Designing a nanobody against a transposase DDE domain-containing protein

The target is a transposase DDE domain-containing protein from Rhodospirillales: MLVLTRVKIGVGGHPIDDLVSDLFSDKAAAQIIGRDYIQSTRDPFTIRKKMDSLLQVISGYDAPTKKRTVKKLIKHDFITARVVIVNGWVLSETEVTLCTLALTS

The starting nanobody, numbered sequentially along its chain, is: QVQLQESGGGLVQAGGSLRLSCAASGTIYRIDAGGWYRQAPGKERELVASIFLDDITFYADSVKGRFTISRDNAKNTVYLQMNSLKPEDTAVYYCAVFVPRRGPDEEGNTYWGQGTQVTVSS

Predicted complex (target, then binder):
């Protein structure tokens, strides 16, 4: 995954880039998925709400706890069939939401 | 407490242009998504154009090449430039914006304007 584009000191650190690098081999690939997902839907406001909600859920946790929490959310999404197809890939809603968050870093 | 003020609608001849503005005021530190919807009598409200973050735009097929969405983050304002207007574009146009949460006790929310009438006469 390509490196963070935001300075932690200037914006309070950005745990999203760490989460993206742990789940995807390439931040640019995550950004491509995120952009394609937004463009495949006619409901950008629901996507934006999900981005905000994910940040809220992990707010205040240290990096290991954020990673653990996100992995639990991904597993729960698959168990409850909260999945989407983007570019032929089956992704959990949490994973694709992380991809959209990668566009903000 | 976010309020949206839409302006720029009205009556225009076919082939003409209008520029809609949607100014957000109140407790806002940024807008992360903006969009324009429209609703003609007897029809469902439809997304006309949206701008997500700074550069991801969407346009309904019926307006591609004629309408341009943009925003001015310093003014918290979203615009819709409507060119080559057709009678089929006659509708009430509604602005929507998403304002992200500022802290853990708040939610990010979508806010809607009251609507502005656009009437295109032939």
């Amino acid at each position: 995954m390509l490196v963070l584009t935001r300075v932690k000191i200037g914006v309070g650190g950005h745990p999203i880039d760490d989460l993206v690098s742990d789940l995807f081999s390439d931040k640019a690939a995550a950004q491509i998925i995120g952009r394609d997902y937004i463009q495949s839907t006619r409901d950008p406001f629901t996507i934006r709400k999900k981005m905000d909600s994910l940040l809220q859920v992990i707010s205040g946790y240290d990096a290991p706890t954020k990673k653990r929490t996100v992995k639990k959310l991904i597993k729960h999404d698959f168990i409850t069939a909260r999945v989407v197809i983007v570019n032929g890939w089956v992704l959990s809603e949490t994973e694709v939401t992380l991809c959209t968050l990668a566009l903000t870093s | 407490q976010v309020q949206l003020q839409e302006s720029g609608g009205g009556l225009v001849q076919a082939g003409g242009s209008l520029r809609l503005s949607c100014a957000a005021s109140g407790t806002i530190y940024r807008i992360d998504a903006g969009g324009w919807y429209r609703q003609a009598p007897g029809k469902e409200r439809e997304l006309v154009a949206s701008i997500f973050l700074d550069d991801i735009t969407f346009y309904a097929d019926s307006v591609k090449g004629r309408f341009t969405i943009s925003r001015d983050n310093a003014k918290n304002t979203v615009y819709l430039q409507m060119n080559s207007l057709k009678p089929e574009d006659t509708a009430v146009y509604y602005c929507a914006v998403f304002v992200p949460r500022r802290g853990p006790d708040e939610e990010g929310n979508t806010y809607w304007g009251q609507g502005t009438q656009v009437t295109v006469s032939s």

All structures and binding outcomes here are predictions, with no measured affinities behind them.

1. Q: In CDR2, the binder's Leu53 rests against target Leu103 and Thr104. What does L53S do? A: Predicted binding is greatly reduced, and the starting design remains the current lead. The variant has no reliable pose, which suggests that this version of the loop depends on leucine's nonpolar contact.

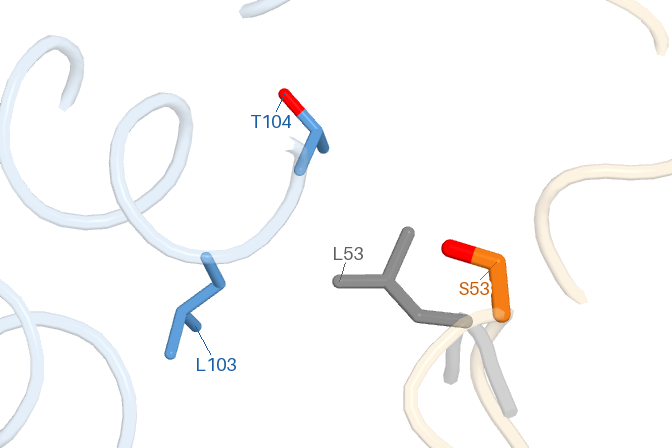
L53S on the earlier design's pose, with the old side chain gray, the new one orange, and target Leu103 and Thr104 blue. Each close-up shows one of several predicted models, with close polar atoms joined by dashes; the description keeps to bonds found in a majority of the models.

2. Q: Binder Ala33 in CDR1 touches target Phe45. In CDR2, Asp54 has no steady partner, Ile56 meets target Arg35, Ile38 and Gln39, and Thr57 grazes that glutamine. How does A33L+D54N+I56V+T57I fare? A: Predicted binding is improved, making this the current lead. Leu33 reaches target Pro44, Phe45 and Arg48, while Asn54 hydrogen-bonds to the backbone of target Leu103. Val56 loses target Gln39, Ile57 still grazes it, and Leu53 leaves target Leu103. Fuller packing and the new bond may both help, though this variant cannot separate them.

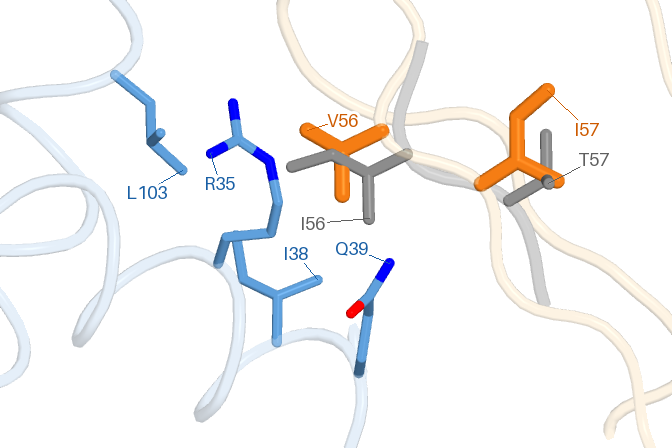
I56V and T57I with target Arg35, Ile38, Gln39 and Leu103.

3. Q: Val99, in the binder's CDR3, makes no lasting contact with the target. What follows from V99I? A: Predicted binding is essentially unchanged, and the substitution is not kept. Ile99 also finds no partner, so its extra carbon probably adds nothing to the interface.

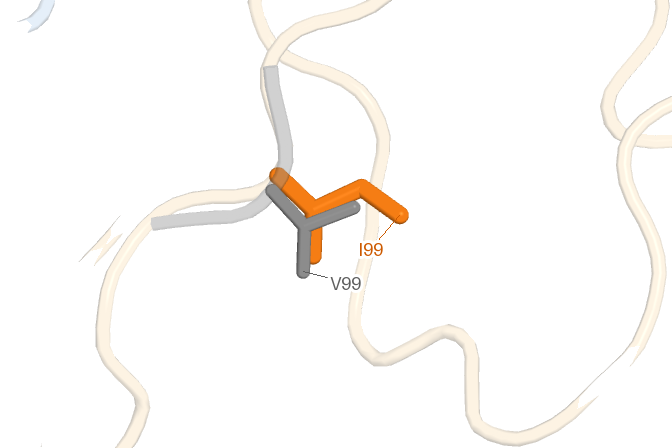
V99I, with no target residue near enough to draw.

4. Q: Binder Phe98 in CDR3 lies against Phe45, Arg48, Lys49 and Asp52 on a target helix. What happens with F98L? A: The result is a large predicted loss, and the variant cannot be placed with confidence. Leucine is hydrophobic too, but probably covers this stretch of helix less fully than a broad, flat ring.

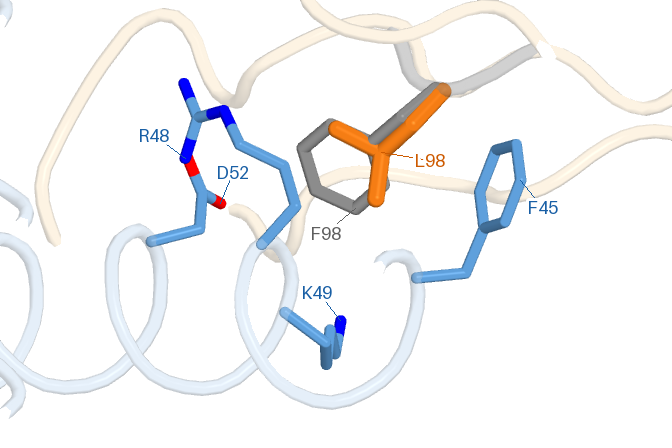
F98L on the earlier design's pose, with target Phe45, Arg48, Lys49 and Asp52.

5. Q: F98M gives the binder a flexible side chain in place of the ring touching those same four target residues. How does it compare with the current lead? A: The modelled interaction gets much weaker, so Phe98 stays. No dependable pose emerges, suggesting that flexibility and hydrophobicity do not replace aromatic shape.

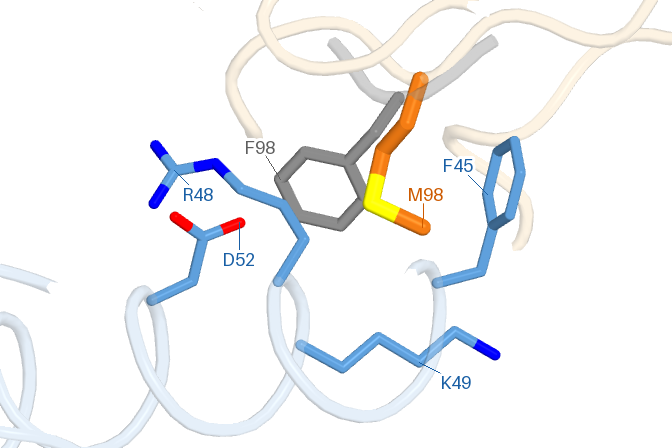
F98M with target Phe45, Arg48, Lys49 and Asp52.

6. Q: Binder Leu33 contacts target Pro44, Phe45 and Arg48, whereas Val99 has no steady partner. What does L33A+V99I do? A: It is predicted to diminish binding and is set aside. Ala33 reaches only target Phe45, and Ile99 remains unengaged. Because V99I alone is about neutral, the loss most likely comes from shrinking binder residue 33.

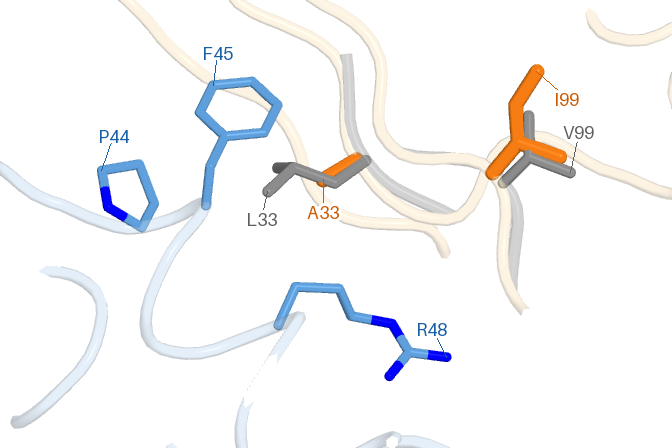
L33A and V99I with target Pro44, Phe45 and Arg48.

7. Q: Besides Leu33 on its patch, the binder has light contacts from CDR2 Ser50 to target Pro44, from CDR3 Pro100 to target Arg48 and Asp52, and from CDR3 Glu106 to target Gln56. What comes of L33Y+S50Y+P100S+E106L? A: Predicted binding falls sharply, and the current lead stands. The pose is uncertain. Two tyrosines might crowd the area around target Pro44, but no single substitution can be blamed.

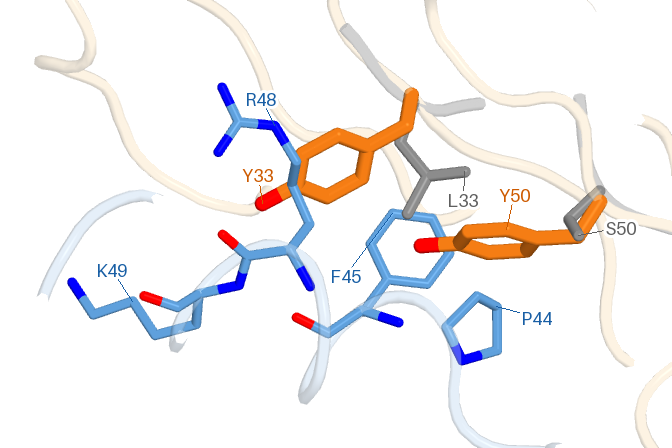
L33Y and S50Y on the earlier design's pose, with target Pro44, Phe45, Arg48 and Lys49.

8. Q: Binder Phe58 in CDR2 brushes target Gln39 and Thr41. In CDR3, Arg101 contacts target Asp52 and Gln56, and Glu107 forms a salt bridge with target Lys49. What if these change along with Leu33, in L33Y+F58L+R101S+E107T? A: A large predicted loss rules the variant out. Without a trustworthy pose the cause is unclear, although removing a charge pair and enlarging binder residue 33 could both contribute.

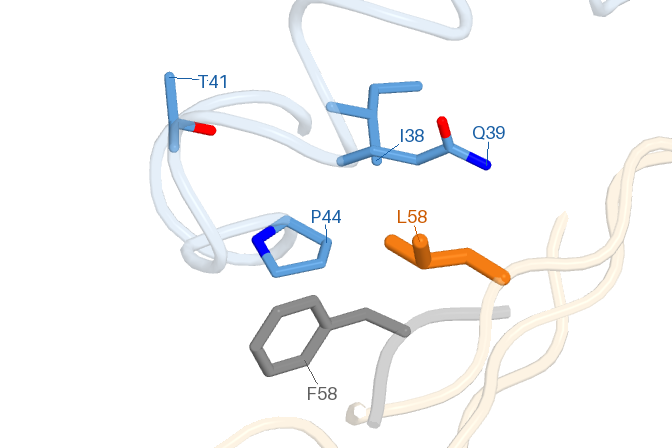
F58L with target Ile38, Gln39, Thr41 and Pro44.

9. Q: Binder Asp32 in CDR1 lies against target Arg48 and forms a salt bridge with it. What is the effect of D32E? A: Predicted binding is about unchanged, and Asp32 is retained. Glu32 keeps both interactions, so either acid seems to serve. Elsewhere, Leu53 regains target Leu103, Arg30 and Phe52 move away from target Arg48, and Phe98 loses target Asp52.

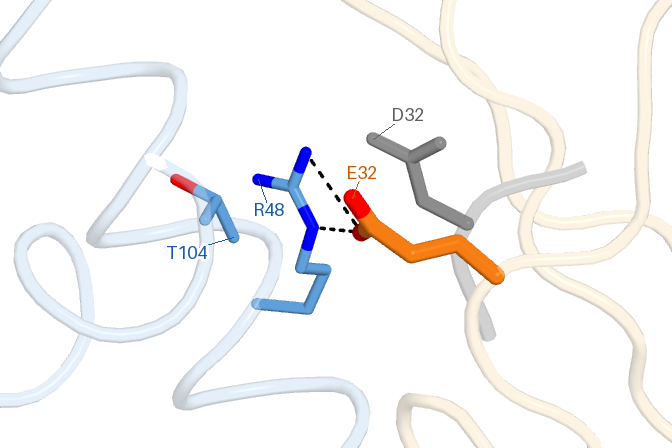
D32E with target Arg48 and Thr104.

10. Q: In the current lead, binder Leu53 touches only target Thr104. What does L53S do here? A: It brings a large predicted gain and becomes the current lead. Ser53 has no steady contact, but Asn54 gains target Thr104, Val56 trades target Arg35 for Leu103, and Phe58 gains target Arg35. Phe52 loses target Arg48. The smaller residue may let the altered CDR2 settle differently, with neighbours taking over leucine's job. The contrast with variant 1 shows how much a substitution's effect depends on the surrounding sequence.

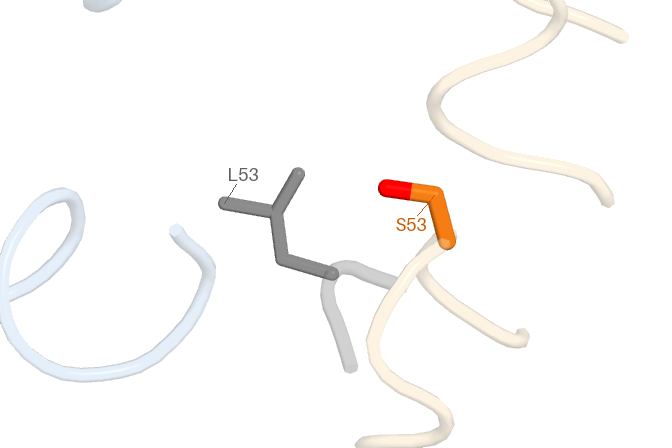
L53S, with the old binder laid onto the new pose and no target residue near enough to draw.

11. Q: Binder Ser53 has no steady partner, Asn54 engages target Leu103 and Thr104, and Phe58 covers target Arg35, Ile38 and Gln39. In CDR3, Gly108 makes backbone hydrogen bonds to target Lys49 and Asp52. How does S53G+N54R+F58K+G108A fare? A: The modelled interaction gets far weaker, and the variant is dropped. The pose shifts, with Gly53 and Arg54 unengaged. Lys58 bonds to the backbone of target Gln39 and touches Thr41, while Ala108 merely rests on target Asp52. Lost hydrogen bonds and lost aromatic packing probably share the blame.

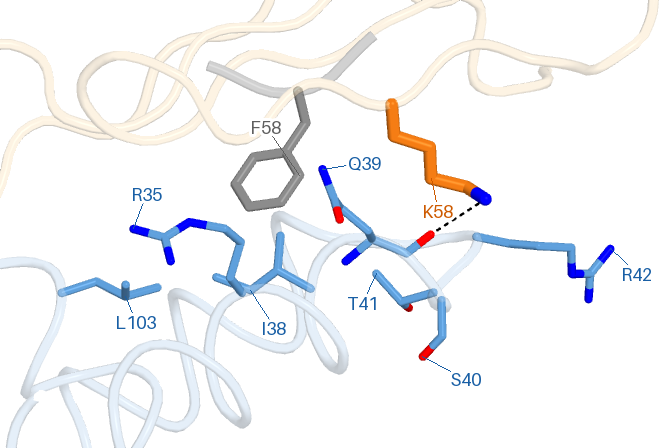
F58K with target Arg35, Ile38, Gln39, Thr41 and nearby residues.

12. Q: Binder Gly34 in CDR1 only skims target Phe45, and Asp55 in CDR2 now lacks a steady contact. What follows from G34S+D55G? A: The pair is predicted to boost binding and is carried forward in the current lead. Ser34 still skims target Phe45 and Gly55 has no partner, so the contacts do not explain the gain. An effect on loop shape is possible.

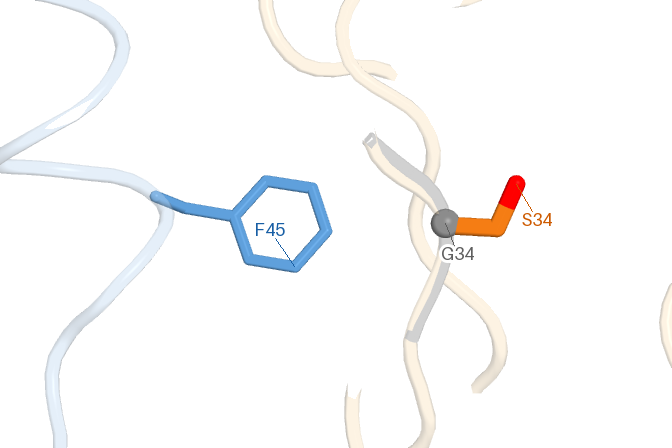
G34S with target Phe45.

13. Q: Binder Asp32 pairs with target Arg48, Leu33 covers target Pro44, Phe45 and Arg48, CDR2 Tyr59 makes a backbone hydrogen bond to target Gln39, and CDR3 Thr110 touches target Phe45. What does D32S+L33K+Y59F+T110L do? A: Predicted binding is severely reduced, and none of these is kept. No convincing pose is found. Removing an acid while adding lysine beside target Arg48 may cause repulsion, although the other substitutions could matter too.

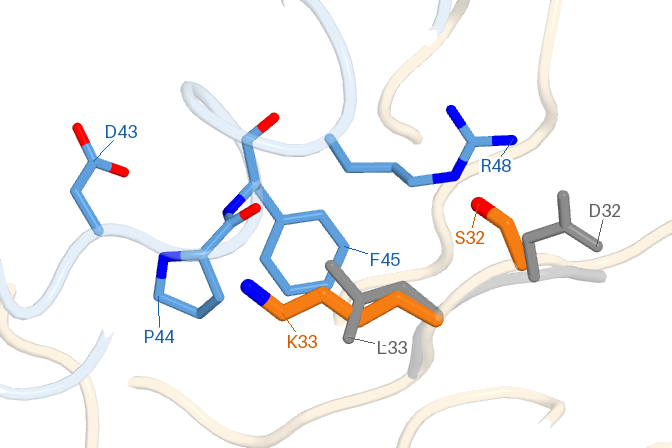
L33K and D32S on the earlier design's pose, with target Asp43, Pro44, Phe45 and Arg48.

14. Q: Binder Asn54 hydrogen-bonds to the backbone of target Leu103 and leans on Thr104. What happens with N54D? A: There is a predicted loss, so Asn54 stays. Asp54 touches and bonds to target Thr104, but the backbone bond disappears, Phe52 loses target Met51, and Val56 loses target Leu103. Asparagine's amide can donate a hydrogen bond to a backbone carbonyl and charged aspartate cannot, which probably explains the difference.

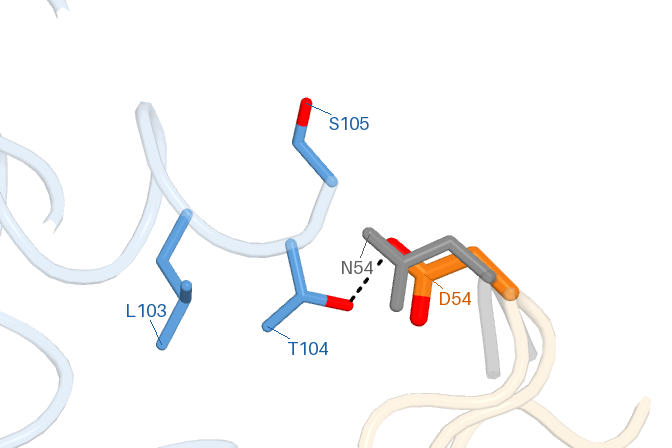
N54D with target Leu103, Thr104 and Ser105.

15. Q: Binder Phe58 spans target Arg35, Ile38 and Gln39, while Thr110 meets target Phe45. How does F58K+T110V compare? A: The modelled interaction becomes much weaker, leaving the current lead in place. Val110 keeps the contact with target Phe45. Lys58 bonds to the backbone of target Gln39 and Thr41 but gives up Arg35 and Ile38. Among other rearrangements, Phe52 loses target Met51 and Thr104. Exchanging a ring for a positive charge near target arginines is a plausible cause, though it is not tested alone.

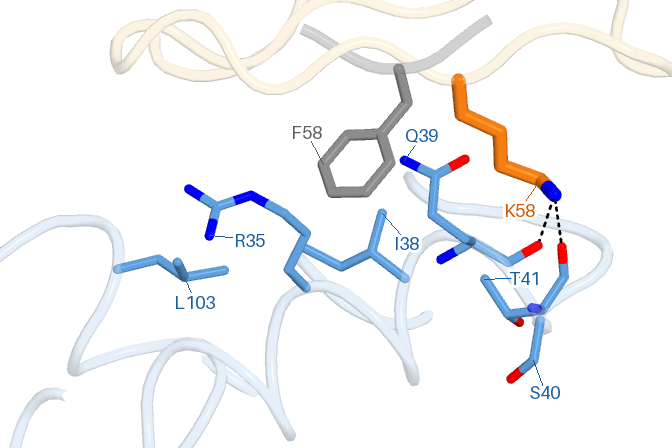
F58K with target Arg35, Ile38, Gln39, Ser40, Thr41 and Leu103.

16. Q: Binder Phe98 still contacts target Phe45, Arg48, Lys49 and Asp52, and Glu106 grazes target Gln56. What comes of F98L+E106L? A: Predicted binding is reduced, and the variant is not adopted. Leu98 holds three of those partners but misses target Asp52, while Leu106 only brushes target Asp52 and Gln56. Binder Asp32 loses its salt bridge and approaches the like-charged target Asp52. As in variant 4, leucine appears to be an incomplete replacement for the ring, although here a pose survives.

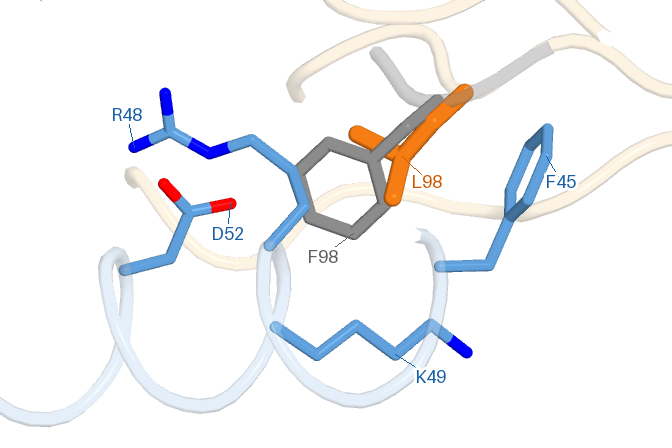
F98L with target Phe45, Arg48, Lys49 and Asp52.

17. Q: Binder Leu33 sits on the patch around target Phe45, with Ser34 at its edge. Phe58 covers target Arg35, Ile38 and Gln39, and Glu106 just reaches target Gln56. What does L33F+S34E+F58N+E106R do? A: It is predicted to diminish binding greatly, and the current lead stands. The binder has no well-defined placement, so crowding near target Phe45 and loss of the binder's Phe58 ring are only possible explanations.

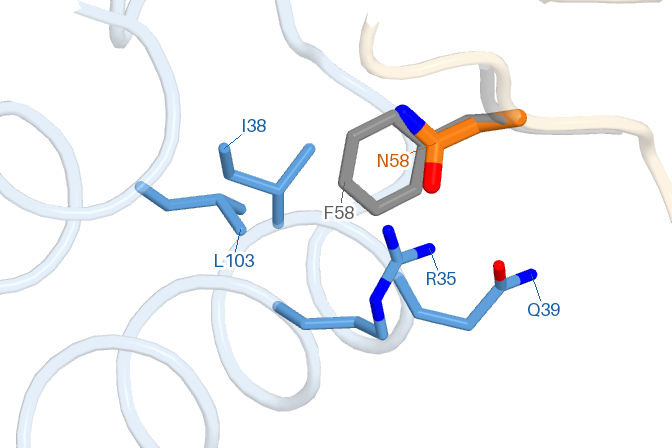
F58N on the earlier design's pose, with target Arg35, Ile38, Gln39 and Leu103.

The best design is variant 12, which carries A33L+G34S+L53S+D54N+D55G+I56V+T57I. Its interface is confidently modelled, and its predicted binding is far better than that of the starting design. Its sequence is: QVQLQESGGGLVQAGGSLRLSCAASGTIYRIDLSGWYRQAPGKERELVASIFSNGVIFYADSVKGRFTISRDNAKNTVYLQMNSLKPEDTAVYYCAVFVPRRGPDEEGNTYWGQGTQVTVSS

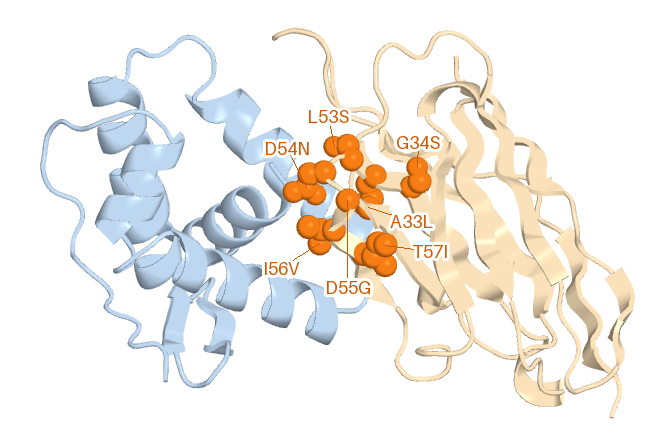
The final complex, with the target pale blue, the binder pale orange, and side chains that differ from the start as orange spheres.

The predictions favor a binder that surrounds target Pro44 and Phe45 with well-fitted, largely nonpolar surface. Leucine at binder position 33 and phenylalanine at 98 have the clearest support, and framework Tyr37 and Leu47, together with Phe52, Ala96 and Thr110, complete the patch. Next to it, acids at binder positions 32 and 107 pair with target Arg48 and Lys49, and either acid serves at 32. Binder Arg101 and Gly108 add backbone hydrogen bonds to target Asp52.

In CDR2, the predictions favor asparagine at 54 to bond with the backbone of target Leu103 and, less directly, phenylalanine at 58 against target Arg35, Ile38 and Gln39. Serine at 53 is favored only with the substitutions of variant 2 in place. Binder Ser34 and Gly55 help when introduced together, for reasons the contacts do not reveal.

The predictions argue against shrinking binder residue 33, replacing the ring at 98 with leucine or methionine, and putting aspartate at 54. Aromatic residues or lysine at 33, and nonaromatic residues at 58, also deserve caution, although they appear only in variants with several substitutions.